Side-chain changes in a minibinder against a Leptospiraceae barstar family protein

The starting design was an 82-residue minibinder modelled with its strands and loops against a barstar family protein from a Leptospiraceae bacterium, whose sequence here may be a single domain.

Target: MVKKDARPLYIIHGEKVHSLDDFYDEMARLTGSLTGKGPDSRNLNALLDVLRGGLAAHEYMEPITLIWSNFHLGSKFSGKADVLECIAEAENVTFRKENFECQGG

Starting design: GHYRIFVRAFRVEDPNADVTVTVESADYDEDTNTVTVRLRIYDDGVLIADDTFDFTLDSNNMGFLRLVDDDGIAYVLVVKLN

The predicted pose of the binder on its target:
């Protein structure tokens, strides 16, 4: 029988992601990191560090679950494949793309 | 104003696992923006949950809970208000 678990669960609101900055805005909302807007703060090395942890959000290499919800409702943009590859590189991250269909408004 | 509550569950480490949900009752409290569902969850036909879960909805009218069994198998339970 299952019980509620407090292990980190991060949900990217994929329908809001239409650019690389939109993606980083979601990660900043979820982690409290990556809040600066320029490449010194928002780059793939910084993203990997945040995913691996030991900064503000979770412990270094703590297992986390990252769900990109409604991935199909977002846009194609330069850097999206690089972000997905970076997420795949983080060994502590279990990553899922999940579509949640909506009826009506 | 009629609403509908959709419920889904899936296994985190195995997206092809046969995880199903039977909803007994669902209620939305607009004063607290909370969905409460009474449900059963089955994994490959094995009962893994028979309980009531509460969700405070996010800005997408969705709620998420991470669940884990005694063997460390993890699930996500999802609700969406439409």
């Amino acid at each position: 029988m299952v019980k509620k678990d407090a292990r980190p669960l991060y949900i990217i609101h994929g329908e809001k992601v239409h650019s690389l900055d939109d993606f980083y805005d979601e990660m900043a909302r979820l982690t409290g990191s990556l809040t600066g807007k320029g490449p010194d703060s928002r780059n793939l090395n910084a993203l990997l560090d945040v995913l691996r942890g030991g900064l503000a959000a979770h412990e270094y290499m703590e297992p986390i679950t990252l769900i990109w919800s409604n991935f199909h409702l977002g846009s194609k943009f330069s850097g999206k494949a690089d972000v997905l590859e970076c997420i795949a590189e983080a060994e502590n991250v279990t990553f899922r793309k999940e579509n949640f269909e909506c009826q009506g408004g | 104003g009629h609403y509908r509550i959709f419920v889904r569950a899936f296994r985190v480490e195995d997206p092809n696992a046969d995880v199903t949900v039977t909803v007994e009752s669902a209620d939305y409290d607009e004063d607290t923006n909370t969905v409460t569902v009474r449900l059963r969850i089955y994994d490959d036909g094995v009962l893994i949950a028979d309980d009531t879960f509460d969700f405070t909805l996010d800005s997408n009218n969705m709620g998420f809970l991470r669940l884990v069994d005694d063997d460390g198998i993890a699930y996500v339970l999802v609700v969406k208000l439409n």

Binder strands 4 and 5 made backbone hydrogen bonds with the target's N-terminal segment at V2, K3 and D5. Strand 1 lay along target R96 to F100, and the binder loop at 58 to 60 met target H13, E15 and K16. Every structure described here, and every gain, loss or tie, is a computed estimate with no measurement behind it. Changes refer to binder residues, and each variant was compared with its parent, the best design up to that point.

1. F10D + I48F + F64L was computed to be strongly unfavorable. In the parent, F10 on strand 1 lay against target I67, R96, E98 and F100, F64 on strand 5 touched target I11 and F100, and I48 on strand 4 paired with target V2. The variant could not be placed reliably. Putting a carboxylate beside target E98 and two hydrophobic residues was a plausible cost, although three sites changed at once.

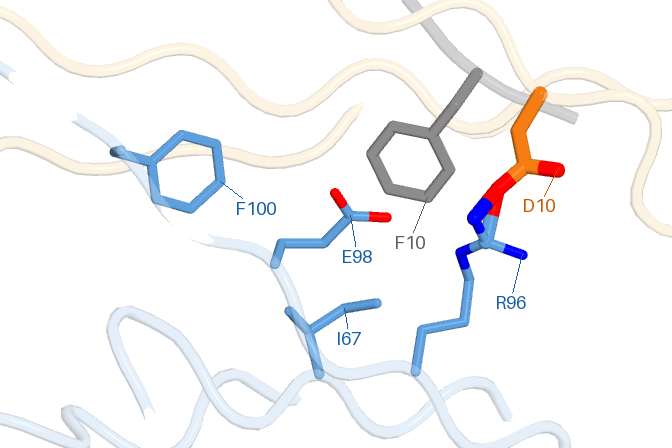
F10D beside target I67, R96, E98 and F100, with the old side chain in gray, the new one in orange and target residues in blue. Here and below, any dashes link polar atoms that lie close in one sampled model; a bond that most other predictions lack is treated as absent in the text.

2. The calculation disfavored D50I + R66D. D50 on strand 4 had only grazed target M1, whereas R66 on strand 5 had formed a salt bridge with target D5, hydrogen-bonded to target T65 and rested against target R7. No dependable pose emerged, but an aspartate facing D5 would be expected to turn attraction into repulsion.

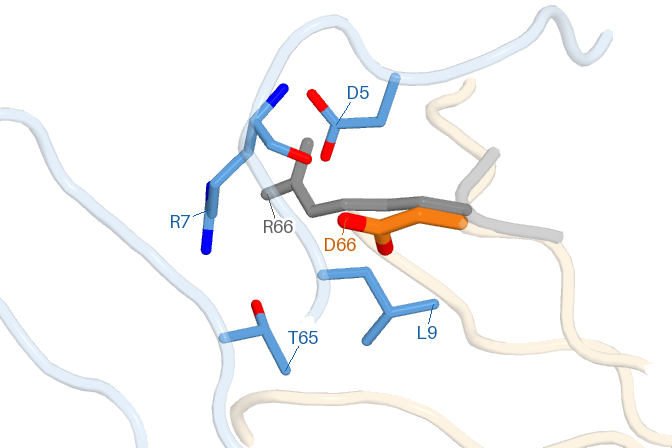
R66D with target D5, R7, L9 and T65.

3. E13S + R66F + D70K came out as unfavorable. The shorter serine at loop position 13 lost the hydrogen bond to target T94. F66 kept the backbone pairing with target D5 and touched target L9, but gave up the salt bridge and the bond to target T65. K70, like D70, only brushed target M1. The lost polar contacts probably outweighed the added packing.

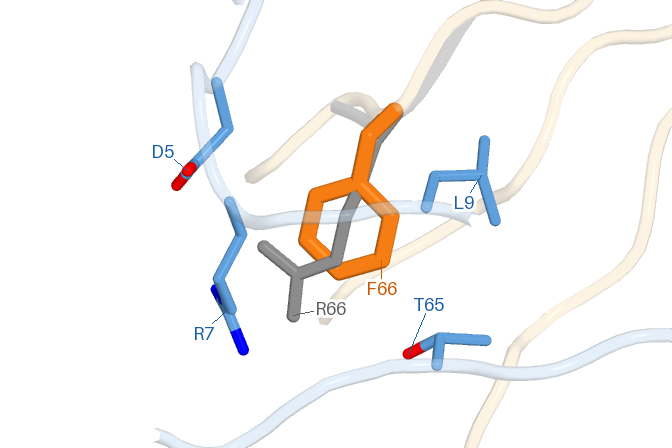
R66F among target D5, R7, L9 and T65.

4. R11K + A49E was disfavored by the calculation. Position 11 on strand 1 kept its hydrogen bond to target R96, which ran through the binder's backbone. E49 on strand 4 leaned on target V2 more than alanine had, while neighboring I48 lost its backbone bond to that residue. The larger, charged side chain may have disturbed the strand pairing.

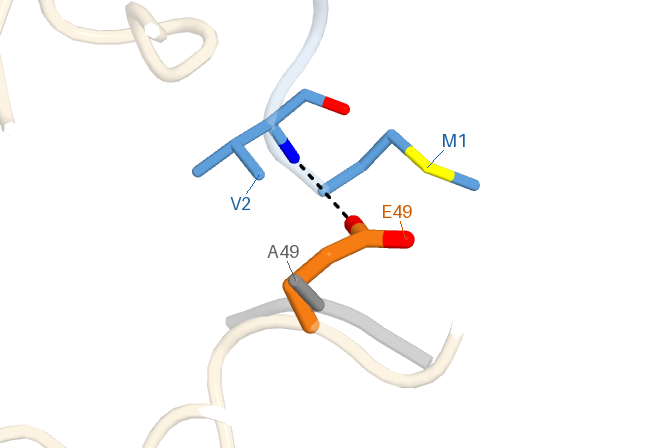
A49E next to target M1 and V2.

5. F10E + I48M was computed to be highly unfavorable. The model gave no trustworthy placement. As in variant 1, an acid replaced the ring near target E98 and F100, and the isoleucine against target V2 was removed. Either change could have been responsible.

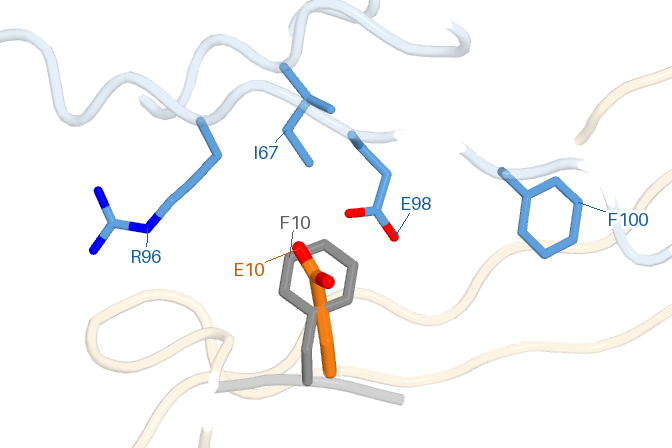
F10E with target I67, R96, E98 and F100.

6. The calculation strongly disfavored F64L + L67Q. Both positions lie on strand 5, where F64 had covered target I11 and F100 and L67 had rested on target V2 and K4. A smaller side chain at one and a polar amide at the other probably weakened two nonpolar patches, though the pose was too uncertain to show it.

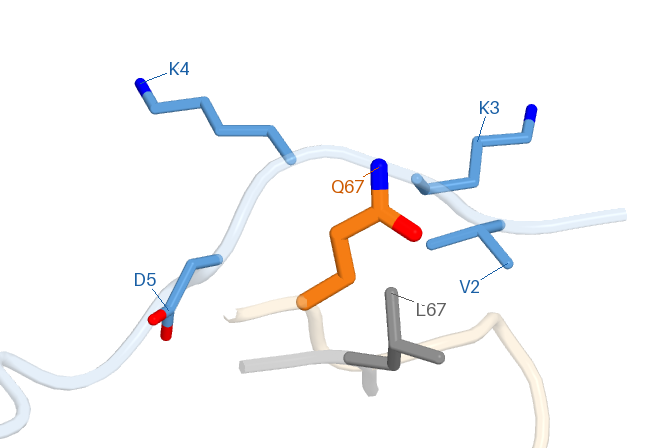
L67Q alongside target V2, K3, K4 and D5.

7. I48L + D69Y + D70G was also computed to be very unfavorable. D69, at the end of strand 5, and D70, in the following loop, had barely reached the target's first residues, while I48 had packed on target V2. No reliable pose was found. Leucine lacks the beta-branching that suits a strand, and glycine may have loosened the loop, but the cause remained open.

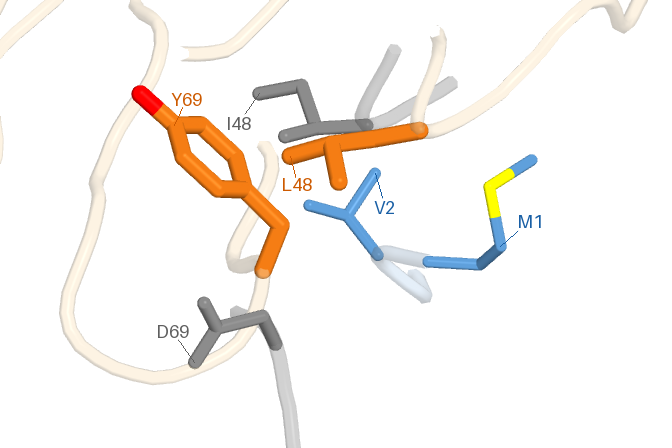
D69Y and I48L near target M1 and V2, with the variant laid onto the earlier design's pose.

8. R8K + V68I was favored by the calculation. K8 on strand 1 kept arginine's salt bridge to target E98 and its hydrogen bond to the backbone of target N99, and added packing on target F100. I68 on strand 5 preserved the backbone bond to target K3 and the contact with target D5. These conservative swaps may have improved the fit while keeping charge and branching. The variant became the parent.

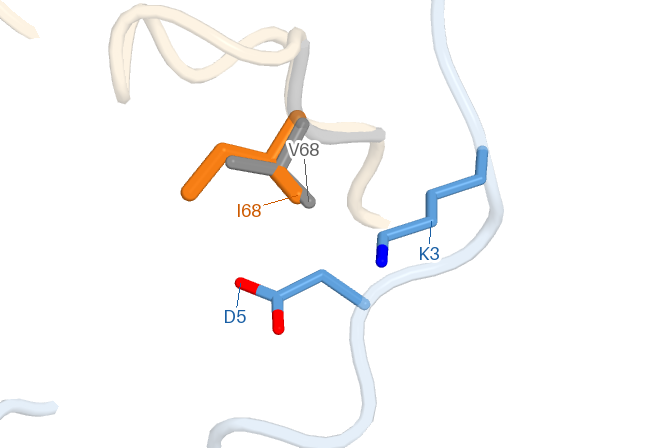
V68I with target K3 and D5.

9. F64Y + D69R was computed to be unfavorable. Y64 stayed on target I11 and gained a hydrogen bond to target H13, but both it and binder F10 lost contact with target F100. R69 settled against target V2. The added hydroxyl may have drawn the ring away from F100, with the new bond failing to make up the difference.

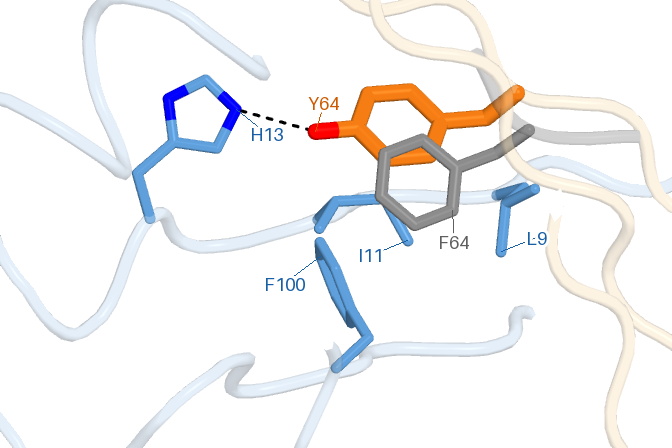
F64Y among target L9, I11, H13 and F100.

10. The calculation disfavored R4G + R66E by a wide margin. E66 kept the backbone bond to target D5 and the hydrogen bond to target T65, but like charges now faced each other where the salt bridge had been. Positions 66 and 76 both lost contact with target L9. Position 4 had no steady target contact either way, although glycine could have destabilized strand 1. Charge reversal was a likely contributor, in keeping with variant 2.

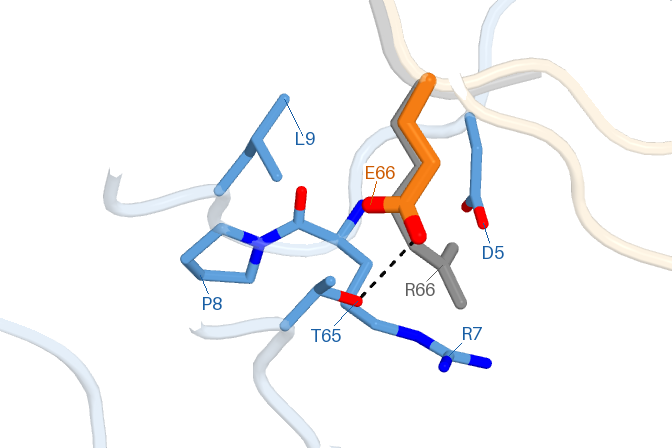
R66E with target D5, R7, P8, L9 and T65.

11. P15E + N60S + N82Q was computed to be favorable. In its loop, S60 hydrogen-bonded to target H13 and E15, where asparagine had bonded to target E15 and K16. The glutamate at binder loop position 15 only skimmed target R96, on which proline had packed, and Q82 at the end of strand 6 still touched target C102. A small hydroxyl may suit the space by the histidine, but its contribution was not isolated. All three changes were carried forward.

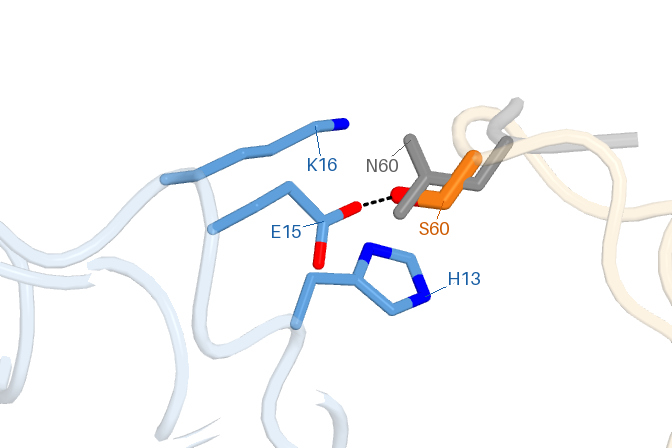
N60S beside target H13, E15 and K16.

12. F10L + A49P was disfavored. L10 retained target E98 and F100 but no longer reached target I67 or R96. P49 touched target M1, and several contacts appeared elsewhere, including a backbone bond from binder D70 to M1. However, I48 lost its backbone bond to target V2, as in variant 4. Proline, which fits poorly in strands, may have distorted that pairing.

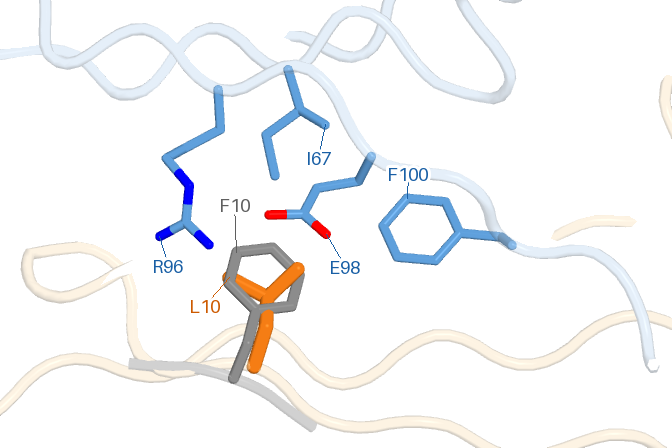
F10L against target I67, R96, E98 and F100.

13. F6Y + V76E was computed to be strongly unfavorable. F6 on strand 1 had packed on target F100 and C102, and V76 on strand 6 had packed on target I67. The variant had no convincing pose. Burying a charge against isoleucine seemed the likelier penalty, though the tyrosine hydroxyl could also have mattered.

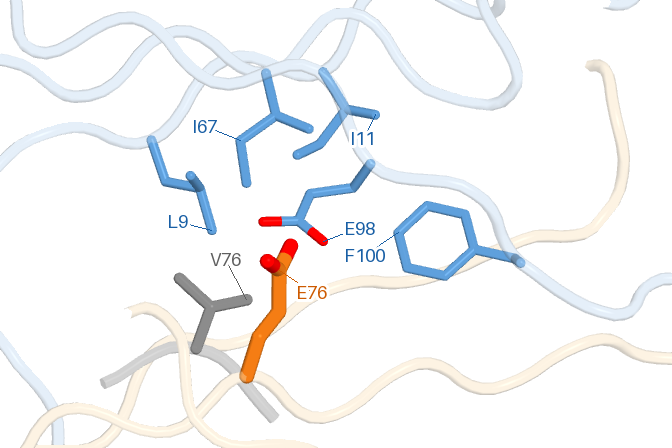
V76E with target L9, I11, I67, E98 and F100.

14. R4Q + F10L + S60D was computed to be roughly neutral, and the parent was kept. Q4 made no steady target contact, and L10 again touched only target E98 and F100. D60 traded serine's hydrogen bonds for a salt bridge with target K16, at the price of sitting near the negative charge of target E15. Binder D58 and S59 each lost a contact, while V12 and F64 each gained one. The tie suggested that leucine was tolerable at 10 and pointed toward A49P as the liability in variant 12.

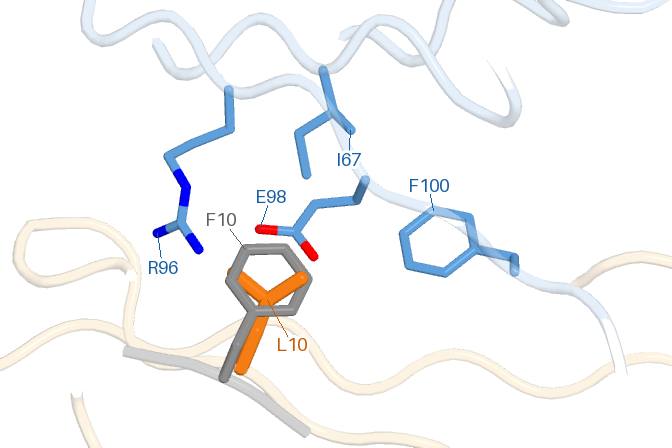
F10L with target I67, R96, E98 and F100.

15. The calculation favored F10I + V78A. I10 packed only on target E98, A78 on strand 6 kept valine's contact with target F100, and L47 on strand 4 gained one with target M1. The contacts did not readily explain the improvement. Two smaller side chains may have let the surfaces settle together, and isoleucine suits a strand. Both changes passed into the new parent.

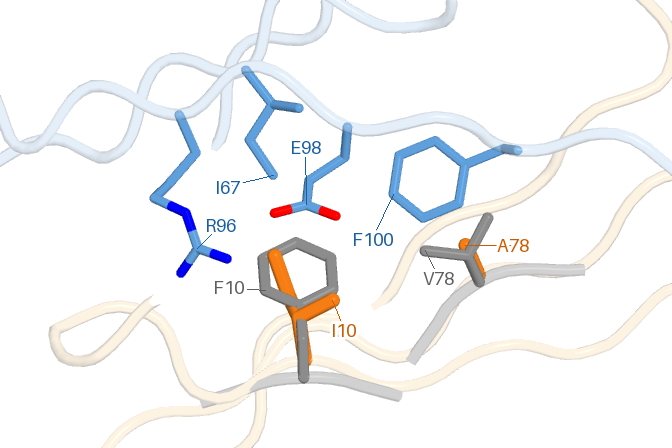
F10I and V78A with target I67, R96, E98 and F100.

16. L47W + D69I was computed to be very unfavorable. L47 had rested on target M1, and D69 had lain just within reach of target M1 and V2. The model could not place the variant with confidence. Tryptophan may have crowded the target's N-terminus, or the binder may have needed its aspartate, since every variant replacing D69 fared worse.

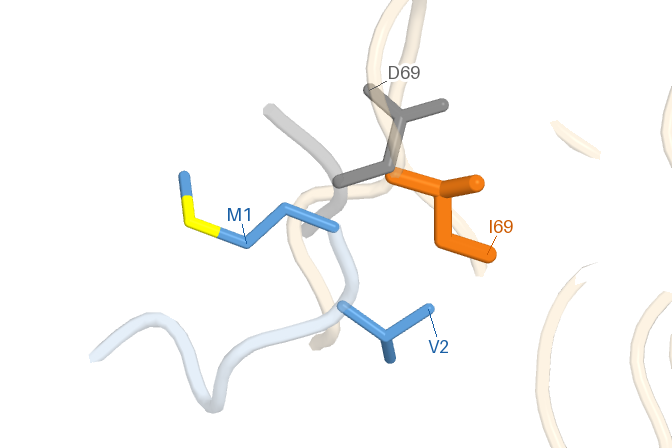
D69I near target M1 and V2.

The best design overall was variant 15, carrying R8K + F10I + P15E + N60S + V68I + V78A + N82Q. It was computed to be far more favorable than the start, with a confidently predicted interface.

Final design: GHYRIFVKAIRVEDENADVTVTVESADYDEDTNTVTVRLRIYDDGVLIADDTFDFTLDSSNMGFLRLIDDDGIAYVLAVKLQ

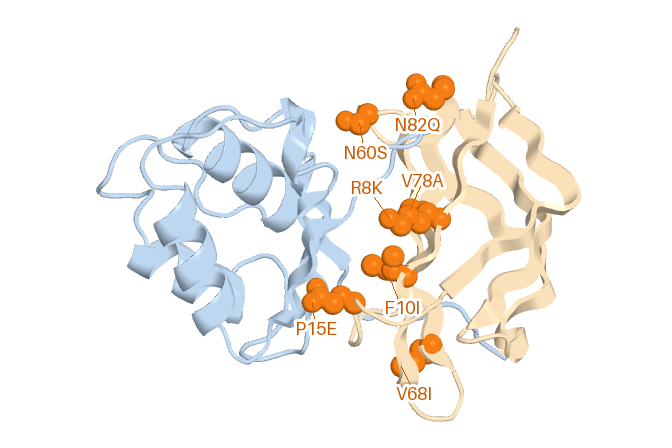
The whole final complex, with the target in pale blue, the binder in pale orange and side chains that differ from the start as orange spheres.

Because changes always came in groups, the preferences at single positions are inferences. The predictions favored a binder that pairs its backbone with target V2, K3 and D5, with isoleucine at 48 and 68, leucine at 47 and 67, and alanine at 49. They favored positive charges opposite two target acids, R66 at D5 and K8 at E98. The nonpolar surface around target I11, I67 and F100 was best met by binder F6, M62, F64, V76 and A78, with a nonpolar but not necessarily aromatic residue at 10. Polar partners suited the edges: binder E13 at target T94, and D58, S59 and S60 at target H13, E15 and K16. The predictions argued against acids at binder positions 10, 66 and 76, glutamate or proline at 49, and replacing I48, F64, R66 or D69.